# A nanobody against a bacterial nucleotidyltransferase domain

The surface in question lay on a bacterial nucleotidyltransferase domain-containing protein, where the first helix, neighbouring strands and helices, and the C-terminal tail came together. The binder was a 119-residue nanobody. Every structure and binding effect described here was computed, and none was measured.

Target sequence: MDKLKRAIECIKKYNPEKIILFSSYACGEIDEYSNMNFVVIKRTDKRFLERLIEVVKFIDNDLGHVNIFVYTPEEFEDMIKTANPFILQALKEGKVVYELEKENQNTVK

Starting nanobody: QVQLVESGGGLVQAGGSLRLSCAASGSISSFFRMGWYRQAPGKQRELVATISTEDITDYADSVKGRFTISRDNAKNTVYLQMNSLKPEDTAVYYCRHRQLGFIRSINYWGQGTQVTVSS

The two are predicted to dock like this:
């Protein structure tokens, strides 16, 4: 199984709203898994470190260099609004690799 | 703007098979999920299956093992192979293209195709 796909499947067990992959060395890299960076959007009232403790329980030890940063939707939006350099870099280099499908997707109209 | 064209619906006996197709055209982003939702009369529209540009799939529990979603390598077309069809699979099946955004995602829907499974 592709290490990227495995990582996404592990993080999905945390039940996040969204998973964003970004890489600080995406072009020209041979080992694409060396710096897999994930911004994970999760609705939670837990503190930042507590979120990390929870999500890492789902991550297989043999996945290598996986960096996970957990933000609430509101935190993520605020960091974009305030031009947080880390989040702006993630937006520049990243892509959404998972989003939770909501059971009740009513179409307006 | 994304336009979706569905095909492959129809009438089939229980236990039979159908293959749905959905071709997308227009302004296709690099980040999307495509798939199928269905709606039976008097019920809410529900997820059936989706596939992402990374080939990550999701299935409703009621269809796992019977339905398979796939993507054409030329892109912009998804297929739903529906096997072992049951009367409760009867519904209008809608193709959906969801452009995945960092803040907000945008849904595009097809017109729907009827699948009727007779006992």
């Amino acid at each position: 199984m592709d290490k990227l796909k495995r990582a996404i499947e592990c993080i999905k067990k945390y039940n996040p709203e969204k998973i964003i992959l970004f890489s600080s060395y995406a072009c020209g890299e041979i080992d694409e898994y060396s710096n897999m960076n994930f911004v994970v959007i999760k609705r939670t009232d837990k503190r930042f470190l507590e979120r990390l403790i929870e999500v890492v329980k789902f991550i297989d030890n043999d996945l290598g260099h996986v960096n996970i940063f957990v933000y609430t939707p509101e935190e993520f939006e605020d960091m974009i609004k305030t031009a947080n350099p880390f989040i702006l870099q993630a937006l520049k280099e990243g892509k959404v690799v998972y989003e939770l499908e909501k059971e009740n997707q009513n179409t307006v109209k | 703007q994304v336009q979706l064209v569905e095909s492959g619906g129809g009438l089939v006996q229980a236990g039979g098979s159908l293959r749905l197709s959905c071709a997308a055209s227009g302004s296709i982003s690099s980040f999307f999920r495509m798939g199928w939702y269905r709606q039976a009369p008097g019920k809410q529209r529900e997820l059936v299956a989706t596939i992402s540009t990374e080939d990550i799939t999701d299935y409703a529990d009621s269809v796992k093992g019977r339905f398979t979603i796939s993507r054409d390598n030329a892109k912009n077309t998804v297929y739903l192979q529906m096997n072992s069809l049951k009367p409760e699979d009867t519904a209008v099946y809608y193709c959906r293209h969801r452009q995945l955004g960092f803040i907000r995602s945008i849904n595009y829907w097809g017109q729907g195709t009827q699948v009727t499974v007779s006992s």

Numbering runs sequentially along each chain rather than by an antibody scheme. Substitutions were all in the nanobody, and each candidate was compared with the parent sequence, the best design up to that point.

## The three CDR loops

The first candidate changed F to Y at position 31 in CDR1 and S to R at position 105 in CDR3, and its predicted bond with the target was weaker than the parent's. Neither it nor the starting nanobody could be placed reliably on the target, so no contacts explained the difference.

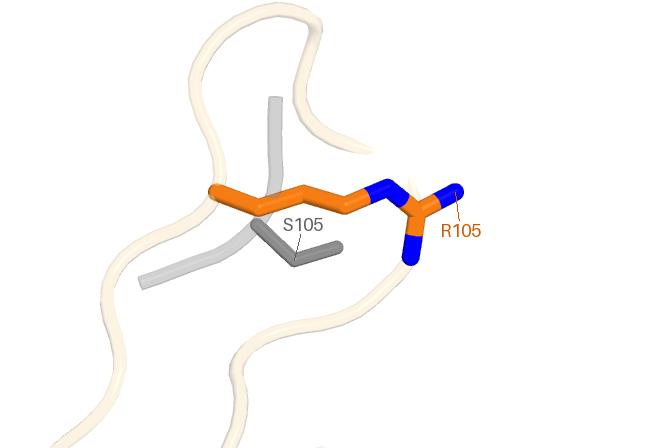
S to R at position 105, with the old binder laid onto the new pose, the old side chain gray and the new one orange; target residues, blue in these close-ups, are too distant to be drawn. Throughout, dashed lines are the polar contacts of just the one model drawn; the text goes by what most predictions agree on, which may be fewer bonds.

Introduced alone, S to G at position 105 was a setback for predicted binding. Glycine removed a hydroxyl and may have loosened the loop, but the placement stayed too uncertain to tell.

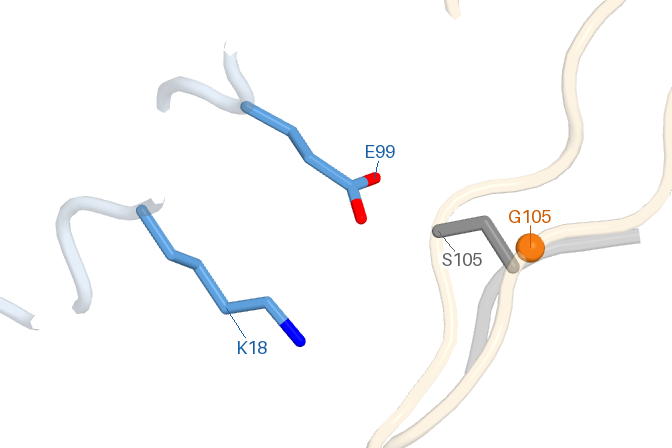
S to G at position 105, with target K18 and E99.

Changing I to V at position 56 in CDR2 and F to I at position 102 in CDR3 left the modelled complex about as stable as before. Both side chains became smaller and stayed hydrophobic. No dependable binding mode emerged, and the parent was kept.

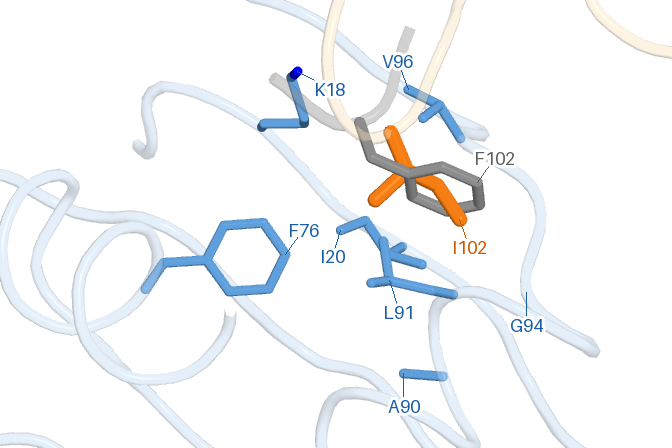
F to I at position 102, with target K18, I20, F76, L91 and V96.

E to Q at position 54 in CDR2, paired with I to Y at position 103 in CDR3, compromised predicted affinity. One removed a charge and the other added an aromatic ring, but without a settled pose neither could be blamed.

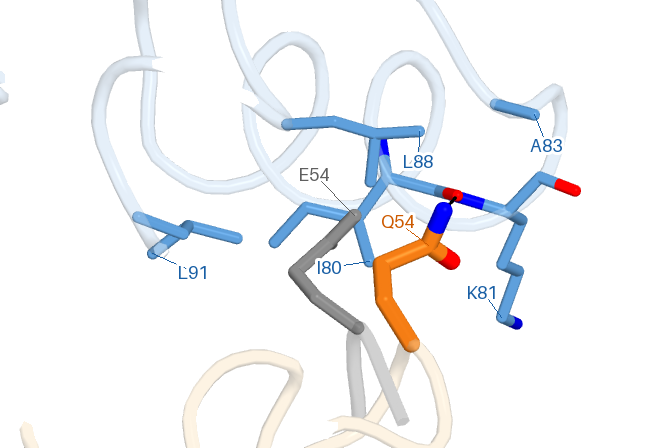
E to Q at position 54, with the old binder laid onto the new pose, near target I80, K81, L88 and L91.

Computed affinity following F to Y at position 31 and I to V at position 56 turned out lower. Again the model offered no trustworthy interface to inspect.

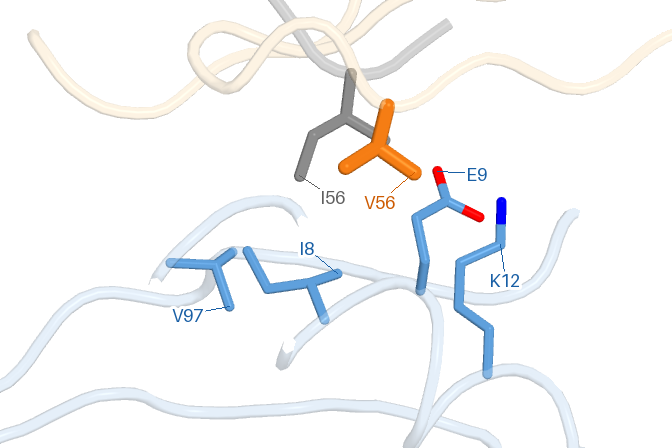
I to V at position 56, with target I8, E9, K12 and V97.

With R to L at position 33 in CDR1, the modelled bond was weaker than the parent's. Leucine gave up both charge and side-chain hydrogen bonding, though any lost partner remained unknown.

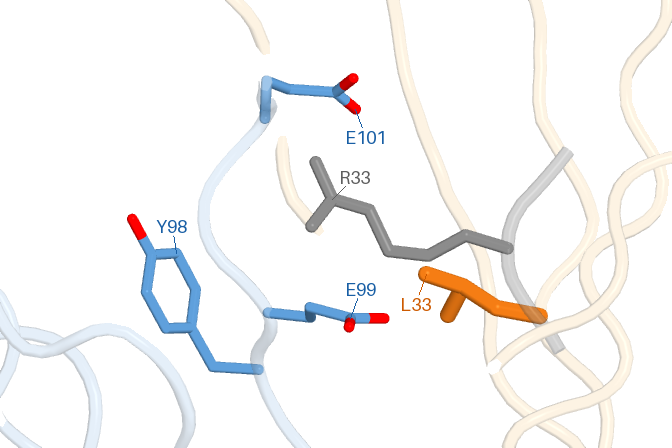
R to L at position 33, with target Y98, E99 and E101.

The opposite exchange, L to R at position 100 in CDR3, was a setback for expected binding. This candidate also lacked a clear position on the target, and the starting sequence remained the parent.

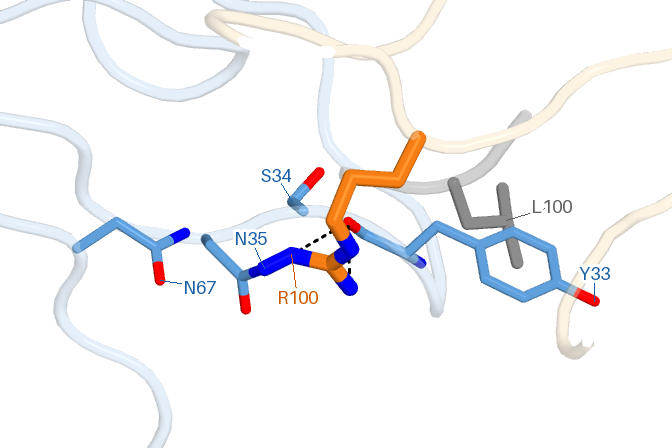
L to R at position 100, with the old binder laid onto the new pose, near target Y33, S34, N35 and N67.

F to A at position 31 together with F to I at position 102 greatly stabilized the predicted complex. A well-defined pose appeared, with nanobody A31 resting against target K95. Nanobody I102 sat among target I20, F76, L91, G94 and V96, while its backbone hydrogen-bonded to target K18.

A branched aliphatic side chain plausibly suited that hydrophobic patch, and alanine may have relieved crowding. Isoleucine at 102 had brought no gain alongside valine at 56, however, and neither substitution was tested alone, so the credit belonged to the pair. This candidate became the parent sequence.

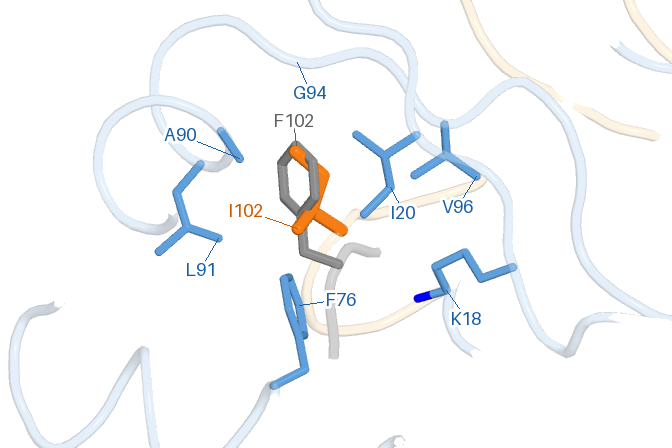
F to I at position 102, with target K18, I20, F76, L91, G94 and V96.

## CDR2 and the flanks of CDR3

I to L at position 56 with S to N at position 105 severely compromised predicted affinity. In the parent, nanobody I56 lay along the target's first helix against K5, I8, E9 and K12, and nanobody S105 hydrogen-bonded to target E99. The candidate lost its defined pose. Either leucine's different branching or asparagine's extra bulk could have spoiled the fit.

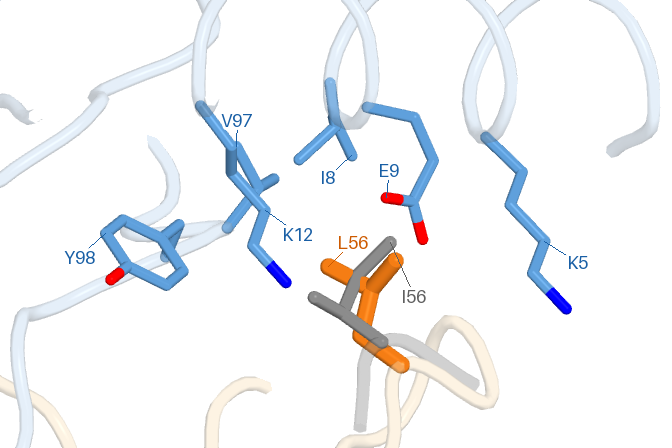
I to L at position 56, with target K5, I8, E9 and K12.

Computed affinity following E to V at position 54 and R to H at position 98 in CDR3 turned out far lower. Nanobody E54 had formed a salt bridge with target K95 and touched target I8 and V97, while nanobody R98 had paired with target E99. Valine carried no charge and histidine probably little, so removing both ion pairs may explain why the pose dissolved. Their separate shares were unknown.

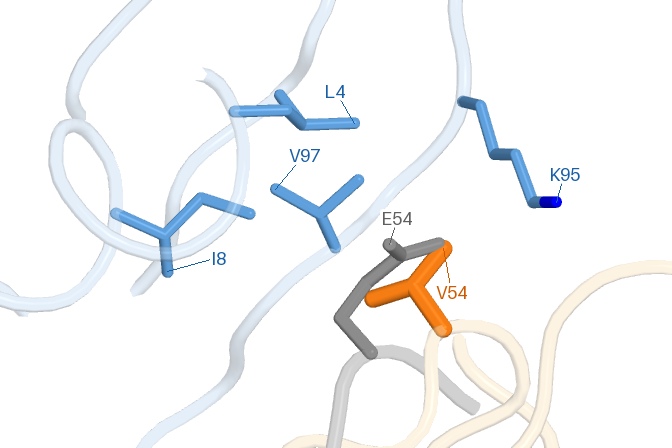
E to V at position 54, with target L4, I8, K95 and V97.

With I to V at position 56 alone, the predicted bond was much weaker than the parent's. Of isoleucine's four partners on the target helix, valine kept only K12. Farther away, nanobody framework residue Y37 lost its contacts with target Q105 and the backbone of target K102. One methyl group thus seemed to help seat the whole nanobody. Its absence might also have masked a benefit when valine at 56 was first paired with isoleucine at 102.

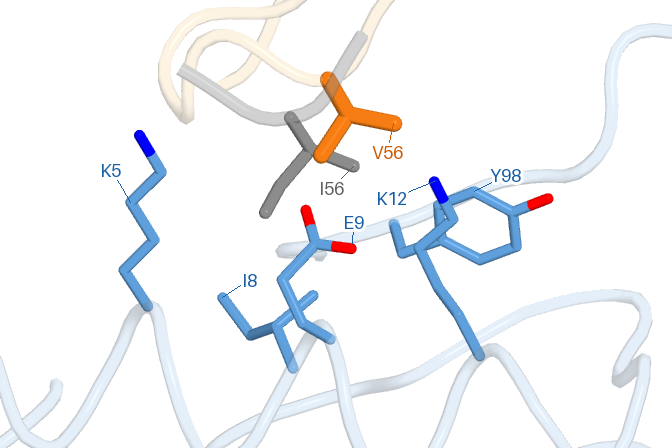
I to V at position 56, with target K5, I8, E9, K12 and Y98.

Introduced into CDR3, N to I at position 107 was a major setback for modelled binding. The asparagine had only grazed target Q105, yet the candidate could no longer be placed with confidence. So faint a contact did not account for the loss, and an effect on loop shape was only a guess.

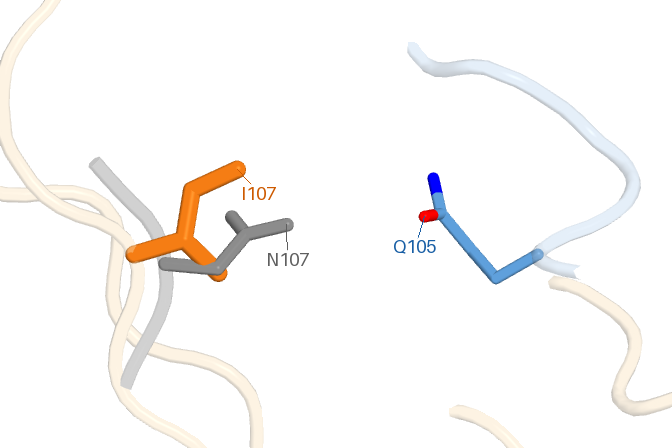
N to I at position 107, with the variant laid onto the earlier design's pose, near target Q105.

## CDR1 and CDR3 along the C-terminal strand

R to S at position 33 left the predicted stability of the complex essentially unchanged. Arginine had lain against target E101 and formed a salt bridge with it, whereas serine offered it a hydrogen bond. Nanobody R98 gained its own salt bridge to E101, a hydrogen bond to the backbone of target L100 and packing against target E99. Meanwhile nanobody Y37 lost its hydrogen bond to target Q105, and nanobody R45 and E54 lost some packing. These shifts apparently cancelled, and the parent was retained.

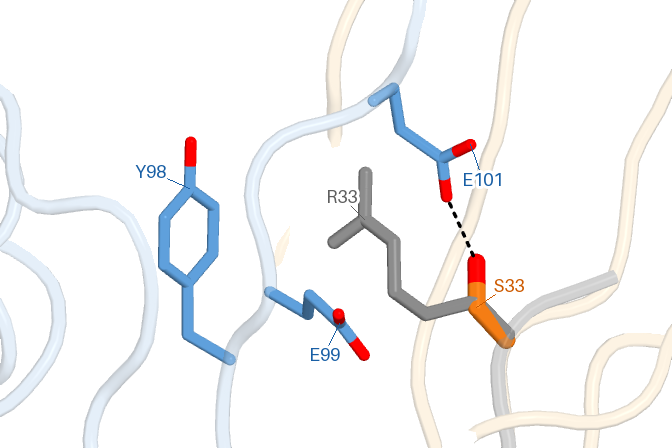
R to S at position 33, with target Y98, E99 and E101.

R to I at position 33 with I to P at position 102 sharply compromised expected affinity. Isoleucine at 33 lost the link to target E101 and only brushed target E99. Proline kept the backbone hydrogen bond to target K18 but reached only L91 and V96 of the hydrophobic patch. Nanobody R98 picked up a salt bridge to target E101, while nanobody Y37 let go of target K102 and Q105. A lost polar partner and a less well-covered patch could both have contributed.

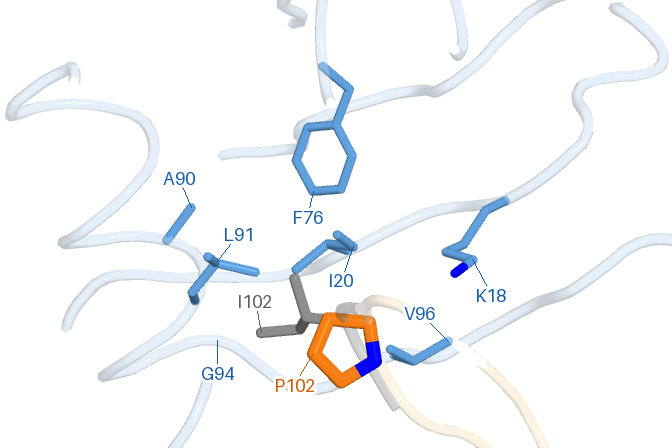
I to P at position 102, with target K18, I20, F76, L91 and V96.

Predicted affinity following S to R at position 30 in CDR1 and L to Y at position 100 turned out far lower. Leucine had touched target V96 and E99. Tyrosine added target V97 and Y98 and a hydrogen bond to the E99 backbone, and nanobody R98 also gained contacts. But position 30 lost its backbone hydrogen bond to target K95, nanobody A31 left that lysine, and nanobody R33 parted from target E101. Charge repulsion from K95 or the tyrosine's bulk may have displaced CDR1, outweighing the new contacts.

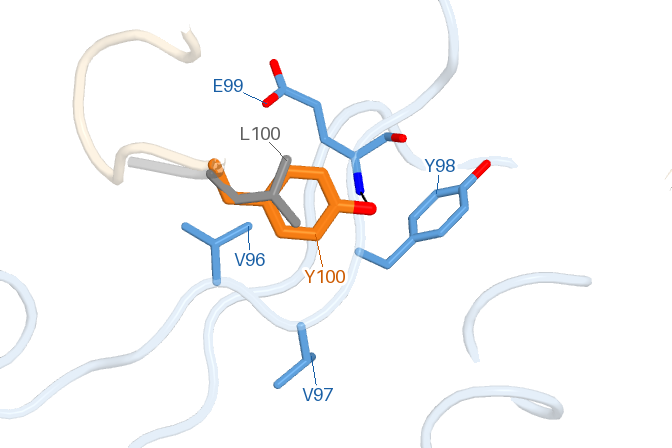
L to Y at position 100, with target V96, V97, Y98 and E99.

With R to T at position 33, the predicted bond was stronger than the parent's, and the substitution was carried forward. Threonine replaced arginine's salt bridge and packing against target E101 with a hydrogen bond. A polar partner for that glutamate seemed useful, consistent with the poorer leucine and isoleucine candidates. Serine made the same bond without a gain, so threonine's branching may have positioned the hydroxyl better, though the contacts did not establish this.

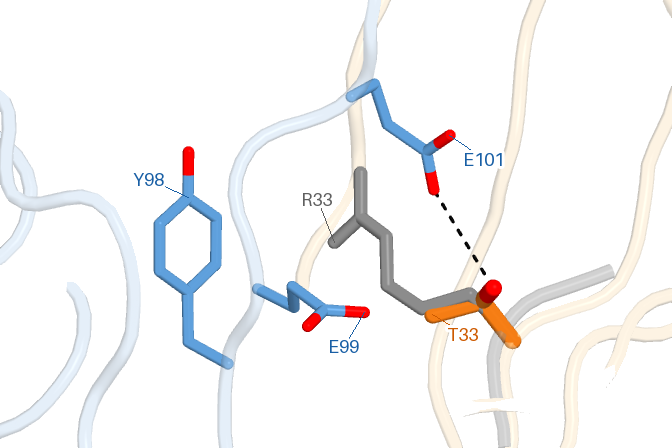
R to T at position 33, with target Y98, E99 and E101.

## The whole interface

The best design carried A31, T33 and I102. It had a confidently modelled interface and was predicted to bind far better than the starting nanobody.

Final sequence: QVQLVESGGGLVQAGGSLRLSCAASGSISSAFTMGWYRQAPGKQRELVATISTEDITDYADSVKGRFTISRDNAKNTVYLQMNSLKPEDTAVYYCRHRQLGIIRSINYWGQGTQVTVSS

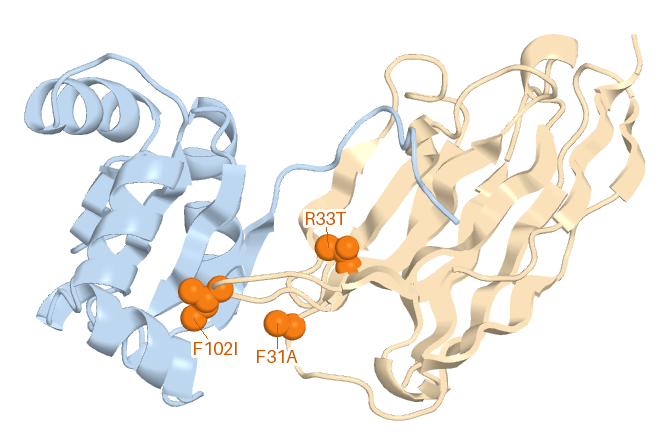
The final complex, with the target pale blue, the binder pale orange and side chains that differ from the start as orange spheres.

## What this target wants from a binder

The predictions favored two hydrophobic anchors: isoleucine at nanobody position 102, in the patch around target I20, F76, L91 and V96, and isoleucine at 56, against the first helix. They also favored a compact CDR1, with S30 and A31 beside target K95 and threonine at 33 hydrogen-bonding to target E101.

Complementary charges surrounded these anchors. Nanobody E54 and D58 paired with target K95 and K12, and nanobody R96 and R98 with target E101 and E99. Nanobody S105 also bonded to E99, while framework residues Y37, R45 and L47 held the target's tail. Most of these supporting roles were read from the model rather than isolated by substitution.

The clearest predicted liabilities were valine at 56, isoleucine at 107 and a nonpolar side chain at 33. Proline at 102, bulkier residues at 30 and 100, and loss of the charges at 54 and 98 also looked worth avoiding, although that evidence came largely from paired substitutions.